Design review of an antibody Fv against phosphocarrier protein HPR

The target is a PTS family porter, phosphocarrier protein HPR, from Bacteroidota, possibly a single domain of it: MIPYATSNDIARCKRVIERQLRKHSIVVDSKELDKLTIEIMDLAYAKGGSYSDKTIEQFAKVYIANFRL

The starting Fv, numbered sequentially along each chain, is: VH: EVQLLESGGGLVQPGGSLRLSCAASGFSISSYDISWVRQAPGKGLEWVSSIDFIEGSTYYADSVKGRFTISRDNSKNTLYLQMNSLRAEDTAVYYCARAGFGFRGSFFNFDVWGQGTTVTVSS VL: QAVLTQPASLSASPGASASLTCTLRSGFSVGDLSIYWYQQKPGSPPQYLLRYRSDSSKQQGSGVPSRFSGSKDASANAGILLISGLQSEDEADYYCMILHNNIYVFGGGTKLTVL

Nothing here comes from an assay; all structures and effects on binding are a model's predictions.

The first variant combines heavy-chain D33Y with light-chain R53N; predicted binding is greatly diminished. In the starting design, heavy-chain D33 forms a salt bridge with target K47, while light-chain R53 forms one with target D42 and hydrogen-bonds to the backbone of target M1. The variant has no reliable pose from which to read new contacts. Losing both charge pairs is a plausible cause, but neither swap can be blamed alone.

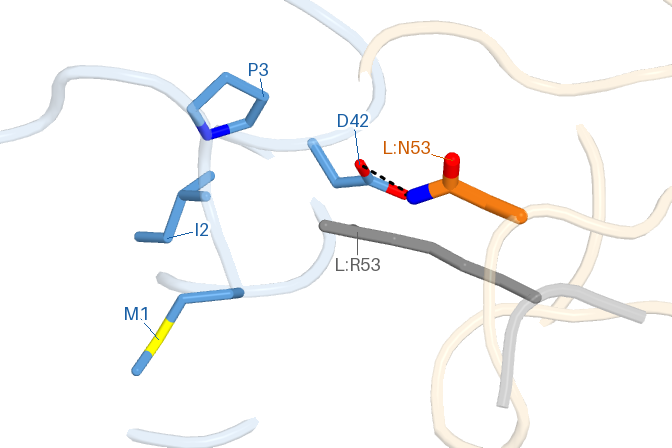
Light-chain R53N, with the old side chain in gray, the new one in orange, and target M1, I2, P3 and D42 in blue. The close-ups each come from a single predicted structure, whose polar contacts are dashed; the text goes by what most predictions agree on, which may be fewer bonds.

What happens to predicted binding with heavy-chain F53N is that it goes down. The phenylalanine, in CDR-H2, rests against Q58, F59 and V62 on a target helix, and with asparagine the model cannot place the Fv with confidence. A small polar amide is probably a poor substitute for a ring on this largely nonpolar surface.

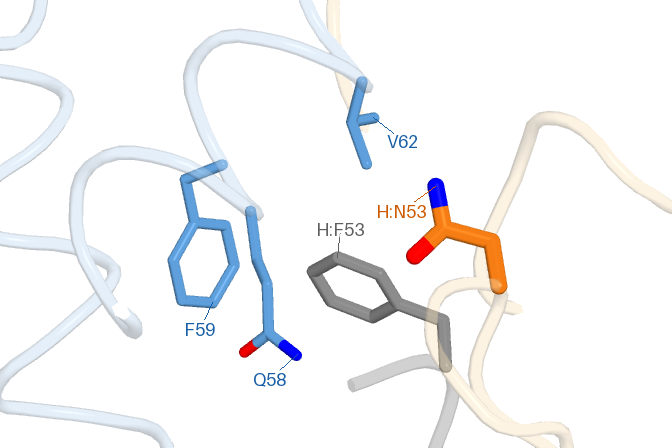
Heavy-chain F53N with target Q58, F59 and V62.

Consider light-chain L99Y, which leaves modelled binding about where it was. The CDR-L3 leucine touches target A46, and tyrosine reaches target K47 as well. Elsewhere, heavy-chain F101 gains contact with target N66, but heavy-chain D33 loses its salt bridge, and heavy-chain D52 and E55 stop packing against target K47 and K54, respectively. The gains and losses may cancel, and the swap is not kept.

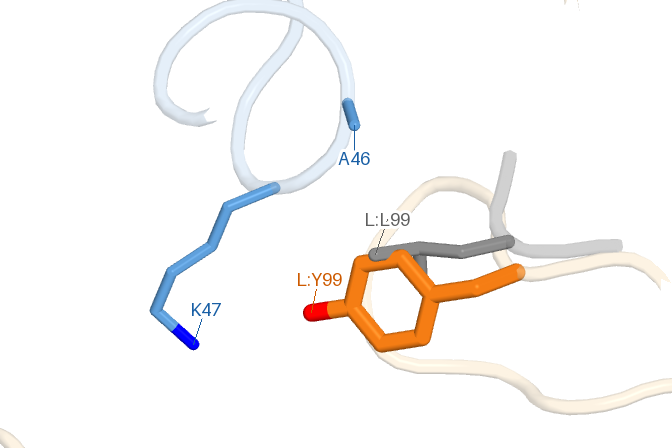
Light-chain L99Y with target A46 and K47.

For heavy-chain R104W, predicted affinity is up. The CDR-H3 arginine offers a hydrogen bond to target Y63. Tryptophan instead lies against target L36, E39 and Y63 and makes a backbone hydrogen bond to E39. Heavy-chain F107 also picks up target D42, and light-chain L99 picks up target K47. The broad indole seems to suit this helical surface better than a flexible charged chain does. This variant becomes the best design so far, and the swap is carried forward.

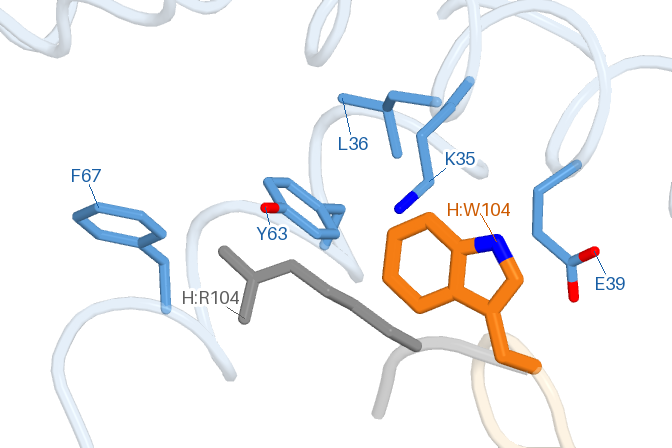
Heavy-chain R104W with target K35, L36, E39, Y63 and F67.

The next variant adds heavy-chain G105L and light-chain N102D; computed binding is sharply diminished. The CDR-H3 glycine only grazes target E39, whereas the CDR-L3 asparagine packs against target K47 and hydrogen-bonds to it, including backbone to backbone. No dependable pose emerges after the swaps. Leucine may restrict a loop that needs glycine's flexibility, or aspartate may bring too much negative charge around the lysine, but the effects cannot be separated.

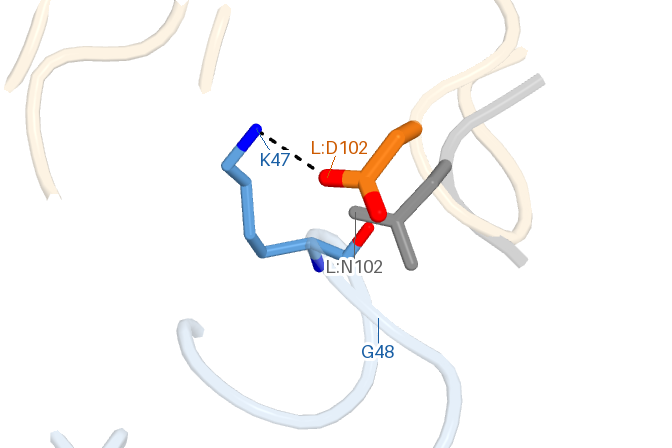
Light-chain N102D with target K47 and G48.

With heavy-chain G102F and F103W together, predicted binding goes far down. In the best design so far, heavy-chain G102 just brushes target E39, while its CDR-H3 neighbour F103 sits against target I40, L43, V62 and Y63. The variant's placement is uncertain. Enlarging adjacent residues may overfill a hydrophobic site that phenylalanine already fits, though either swap could be responsible.

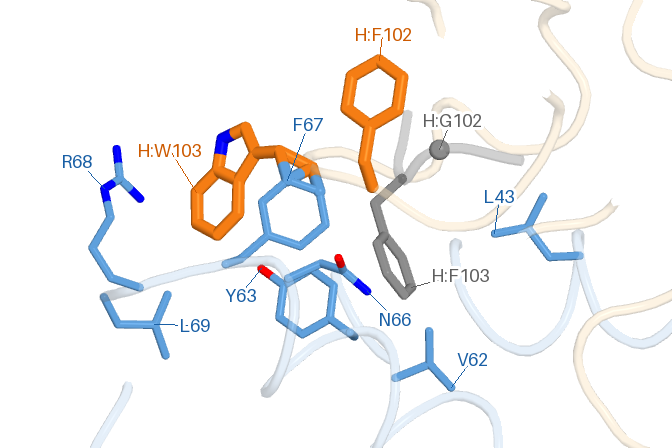
Heavy-chain G102F and F103W with target residues including L43, V62, Y63 and F67.

Consider heavy-chain D52E, which is expected to worsen binding greatly. The CDR-H2 aspartate packs against target K47 and forms a salt bridge with it, and the glutamate variant yields no trustworthy complex. Glutamate keeps the charge and adds only a methylene, so the result suggests that the carboxylate's exact reach matters.

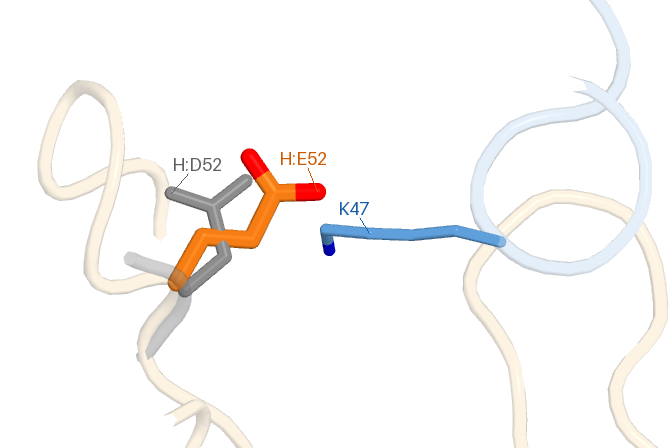
Heavy-chain D52E, laid onto the earlier design's pose, with target K47.

For heavy-chain W104H with light-chain L99W, predicted affinity is far down. Before the swaps, heavy-chain W104 covers target L36, E39 and Y63, and light-chain L99 touches target A46 and K47. The new contacts cannot be assigned reliably. Histidine offers a smaller, more polar ring, and tryptophan may crowd the light-chain site, although tyrosine was tolerated there in the starting design. The share of each is unknown.

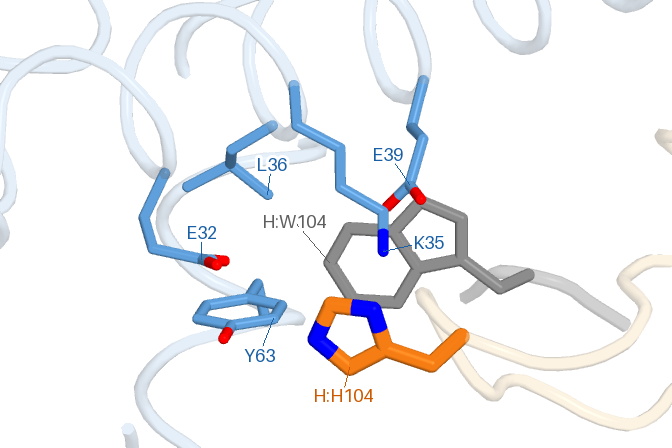
Heavy-chain W104H with target E32, K35, L36, E39 and Y63.

Another variant carries heavy-chain D52N; modelled binding is severely diminished. Asparagine is close to aspartate in size but cannot form the salt bridge to target K47, and the model finds no convincing pose. Taken with the glutamate result, this suggests that the position needs both a negative charge and a short side chain.

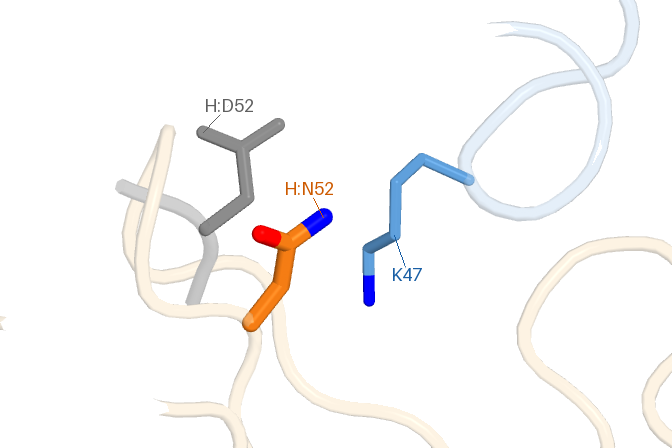
Heavy-chain D52N with target K47.

What happens with light-chain N102E is that predicted binding goes down. Glutamate keeps the packing and the backbone-to-backbone hydrogen bond with target K47, and trades asparagine's other hydrogen bond for a salt bridge. Heavy-chain F103 also gains target F67. Since the lysine already pairs with heavy-chain D33 and D52, another carboxylate may not repay the cost of shedding its water.

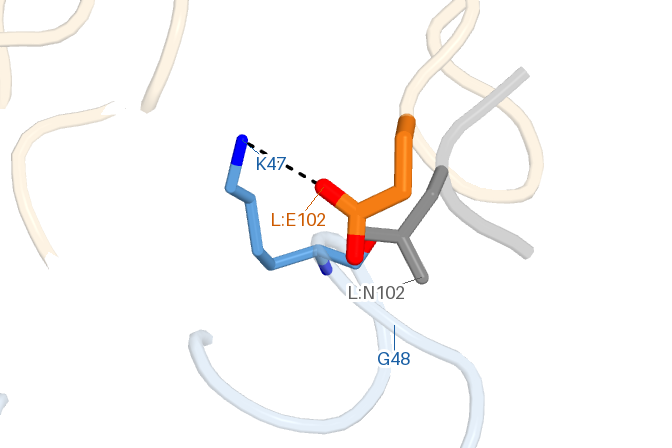
Light-chain N102E with target K47 and G48.

Consider heavy-chain W104N, which worsens computed binding. Asparagine holds no lasting contact with the target, giving up tryptophan's hold on target L36, E39 and Y63, and the Fv shifts. Heavy-chain F101 gains target Y63 and F67, and light-chain R53 packs against target D42, but heavy-chain F53, E55 and F103 lose their packing with target K47, K54 and L43, respectively. The large ring appears to help seat the whole Fv.

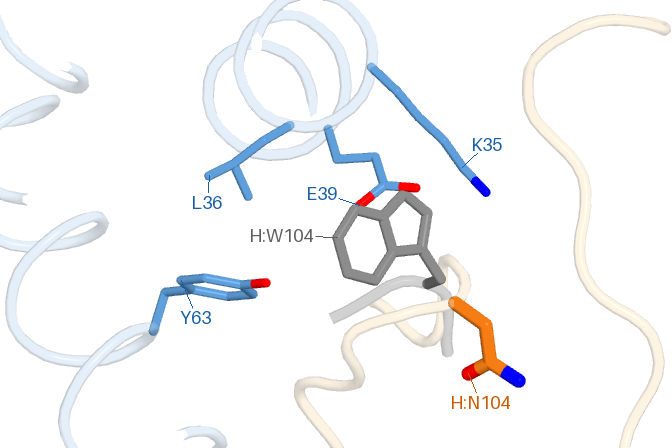
Heavy-chain W104N with target K35, L36, E39 and Y63.

For heavy-chain F103V, predicted affinity is down. Valine keeps target Y63 and finds target F67, but no longer reaches target I40, L43 or V62. Next door, heavy-chain W104 loses its packing against target L36, E39 and Y63. Hydrophobic character alone seems insufficient, and the phenylalanine may both fill its own site and position the tryptophan.

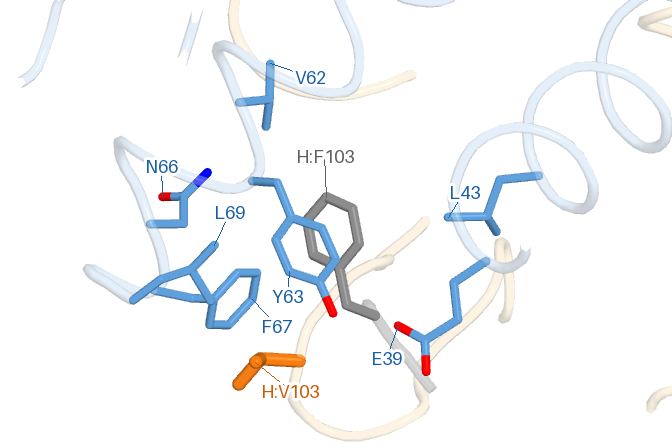
Heavy-chain F103V with target residues including L43, V62, Y63 and F67.

The next variant pairs heavy-chain F101Y with heavy-chain W104R; expected binding is diminished. The phenylalanine lies against target L43, F59 and V62, and the tryptophan against target L36, E39 and Y63, but neither replacement keeps a stable contact. Restoring arginine undoes an earlier gain and could account for the decline. Tyrosine's hydroxyl may also be unwelcome in a nonpolar site, but that swap is not tested alone.

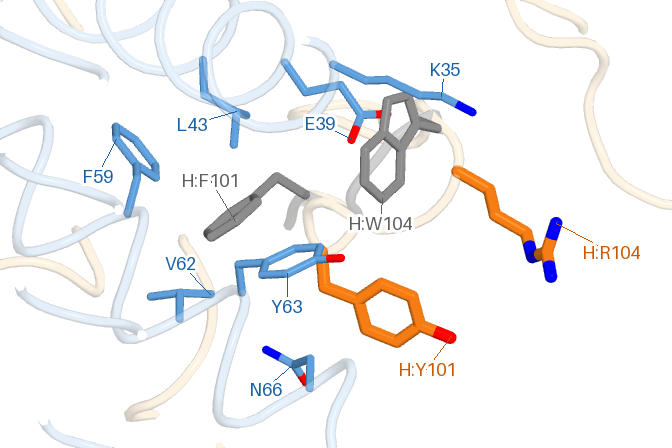
Heavy-chain F101Y and W104R with target residues including E39, L43, F59, V62 and Y63.

With heavy-chain D33Q and light-chain N101T, predicted binding goes down steeply. The CDR-H1 aspartate pairs with target K47, while the CDR-L3 asparagine only skims target K47, G48 and G49. The variant cannot be placed reliably. The lost charge is a natural suspect, but the light-chain L99Y variant lost that salt bridge without a net penalty, and a branched threonine could also disturb its loop.

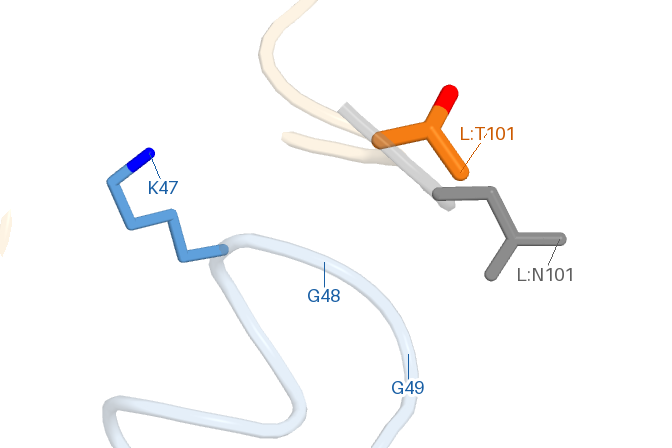
Light-chain N101T with target K47, G48 and G49.

Consider heavy-chain G102R with light-chain S57N, which together improve predicted binding greatly. The arginine, like the glycine before it, has only marginal contact with target E39. The serine has no consistent target contact, and the asparagine merely brushes target D42. Light-chain N102 meanwhile loses its packing against target K47. These contacts do not explain the gain. A positive charge near acidic target E39 and D42 might help, but neither swap can take the credit alone. Both are kept.

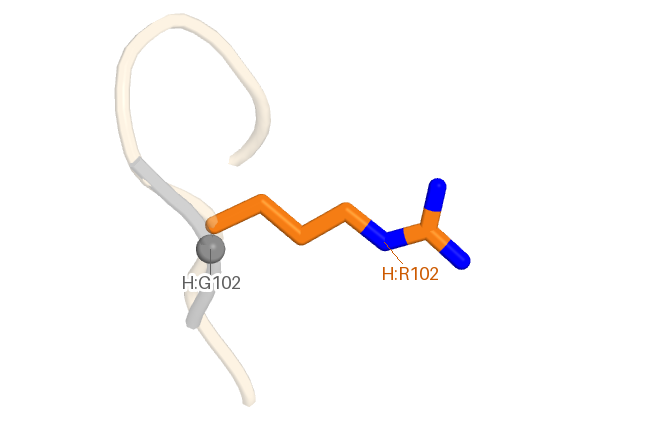
Heavy-chain G102R, with no target residue close enough to be drawn.

The best design overall carries heavy-chain G102R and R104W and light-chain S57N. It is predicted to bind far better than the start, with moderate confidence in the modelled interface. Its sequence is: VH: EVQLLESGGGLVQPGGSLRLSCAASGFSISSYDISWVRQAPGKGLEWVSSIDFIEGSTYYADSVKGRFTISRDNSKNTLYLQMNSLRAEDTAVYYCARAGFRFWGSFFNFDVWGQGTTVTVSS VL: QAVLTQPASLSASPGASASLTCTLRSGFSVGDLSIYWYQQKPGSPPQYLLRYRSDSNKQQGSGVPSRFSGSKDASANAGILLISGLQSEDEADYYCMILHNNIYVFGGGTKLTVL

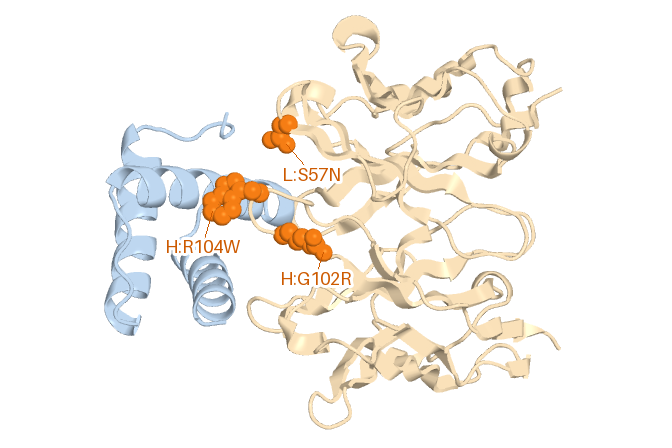
The whole final complex, with the target in pale blue, the Fv in pale orange and the side chains that differ from the start as orange spheres.

The predictions favor a binder that surrounds target K47 with short, well-placed polar side chains: aspartates at heavy-chain 33 and 52 and a neutral asparagine at light-chain 102. The evidence is clearest for heavy-chain D52, where both length and charge seem to matter. They also favor aromatic cover for the target's helices, with heavy-chain F53, F101, F103, F107 and F108 spread over the patch around target L43, F59 and V62, and tryptophan at heavy-chain 104 against target L36, E39 and Y63. Heavy-chain R102 and light-chain N57 are best retained as a pair, while light-chain 99 appears to accept leucine or tyrosine.

The predictions argue against smaller or more polar replacements at heavy-chain 53, 103 and 104, against lengthening or neutralizing heavy-chain D52, and against an acid at light-chain 102. Bulky hydrophobic residues at heavy-chain 102 or 105 also call for caution, although each appears only alongside another swap.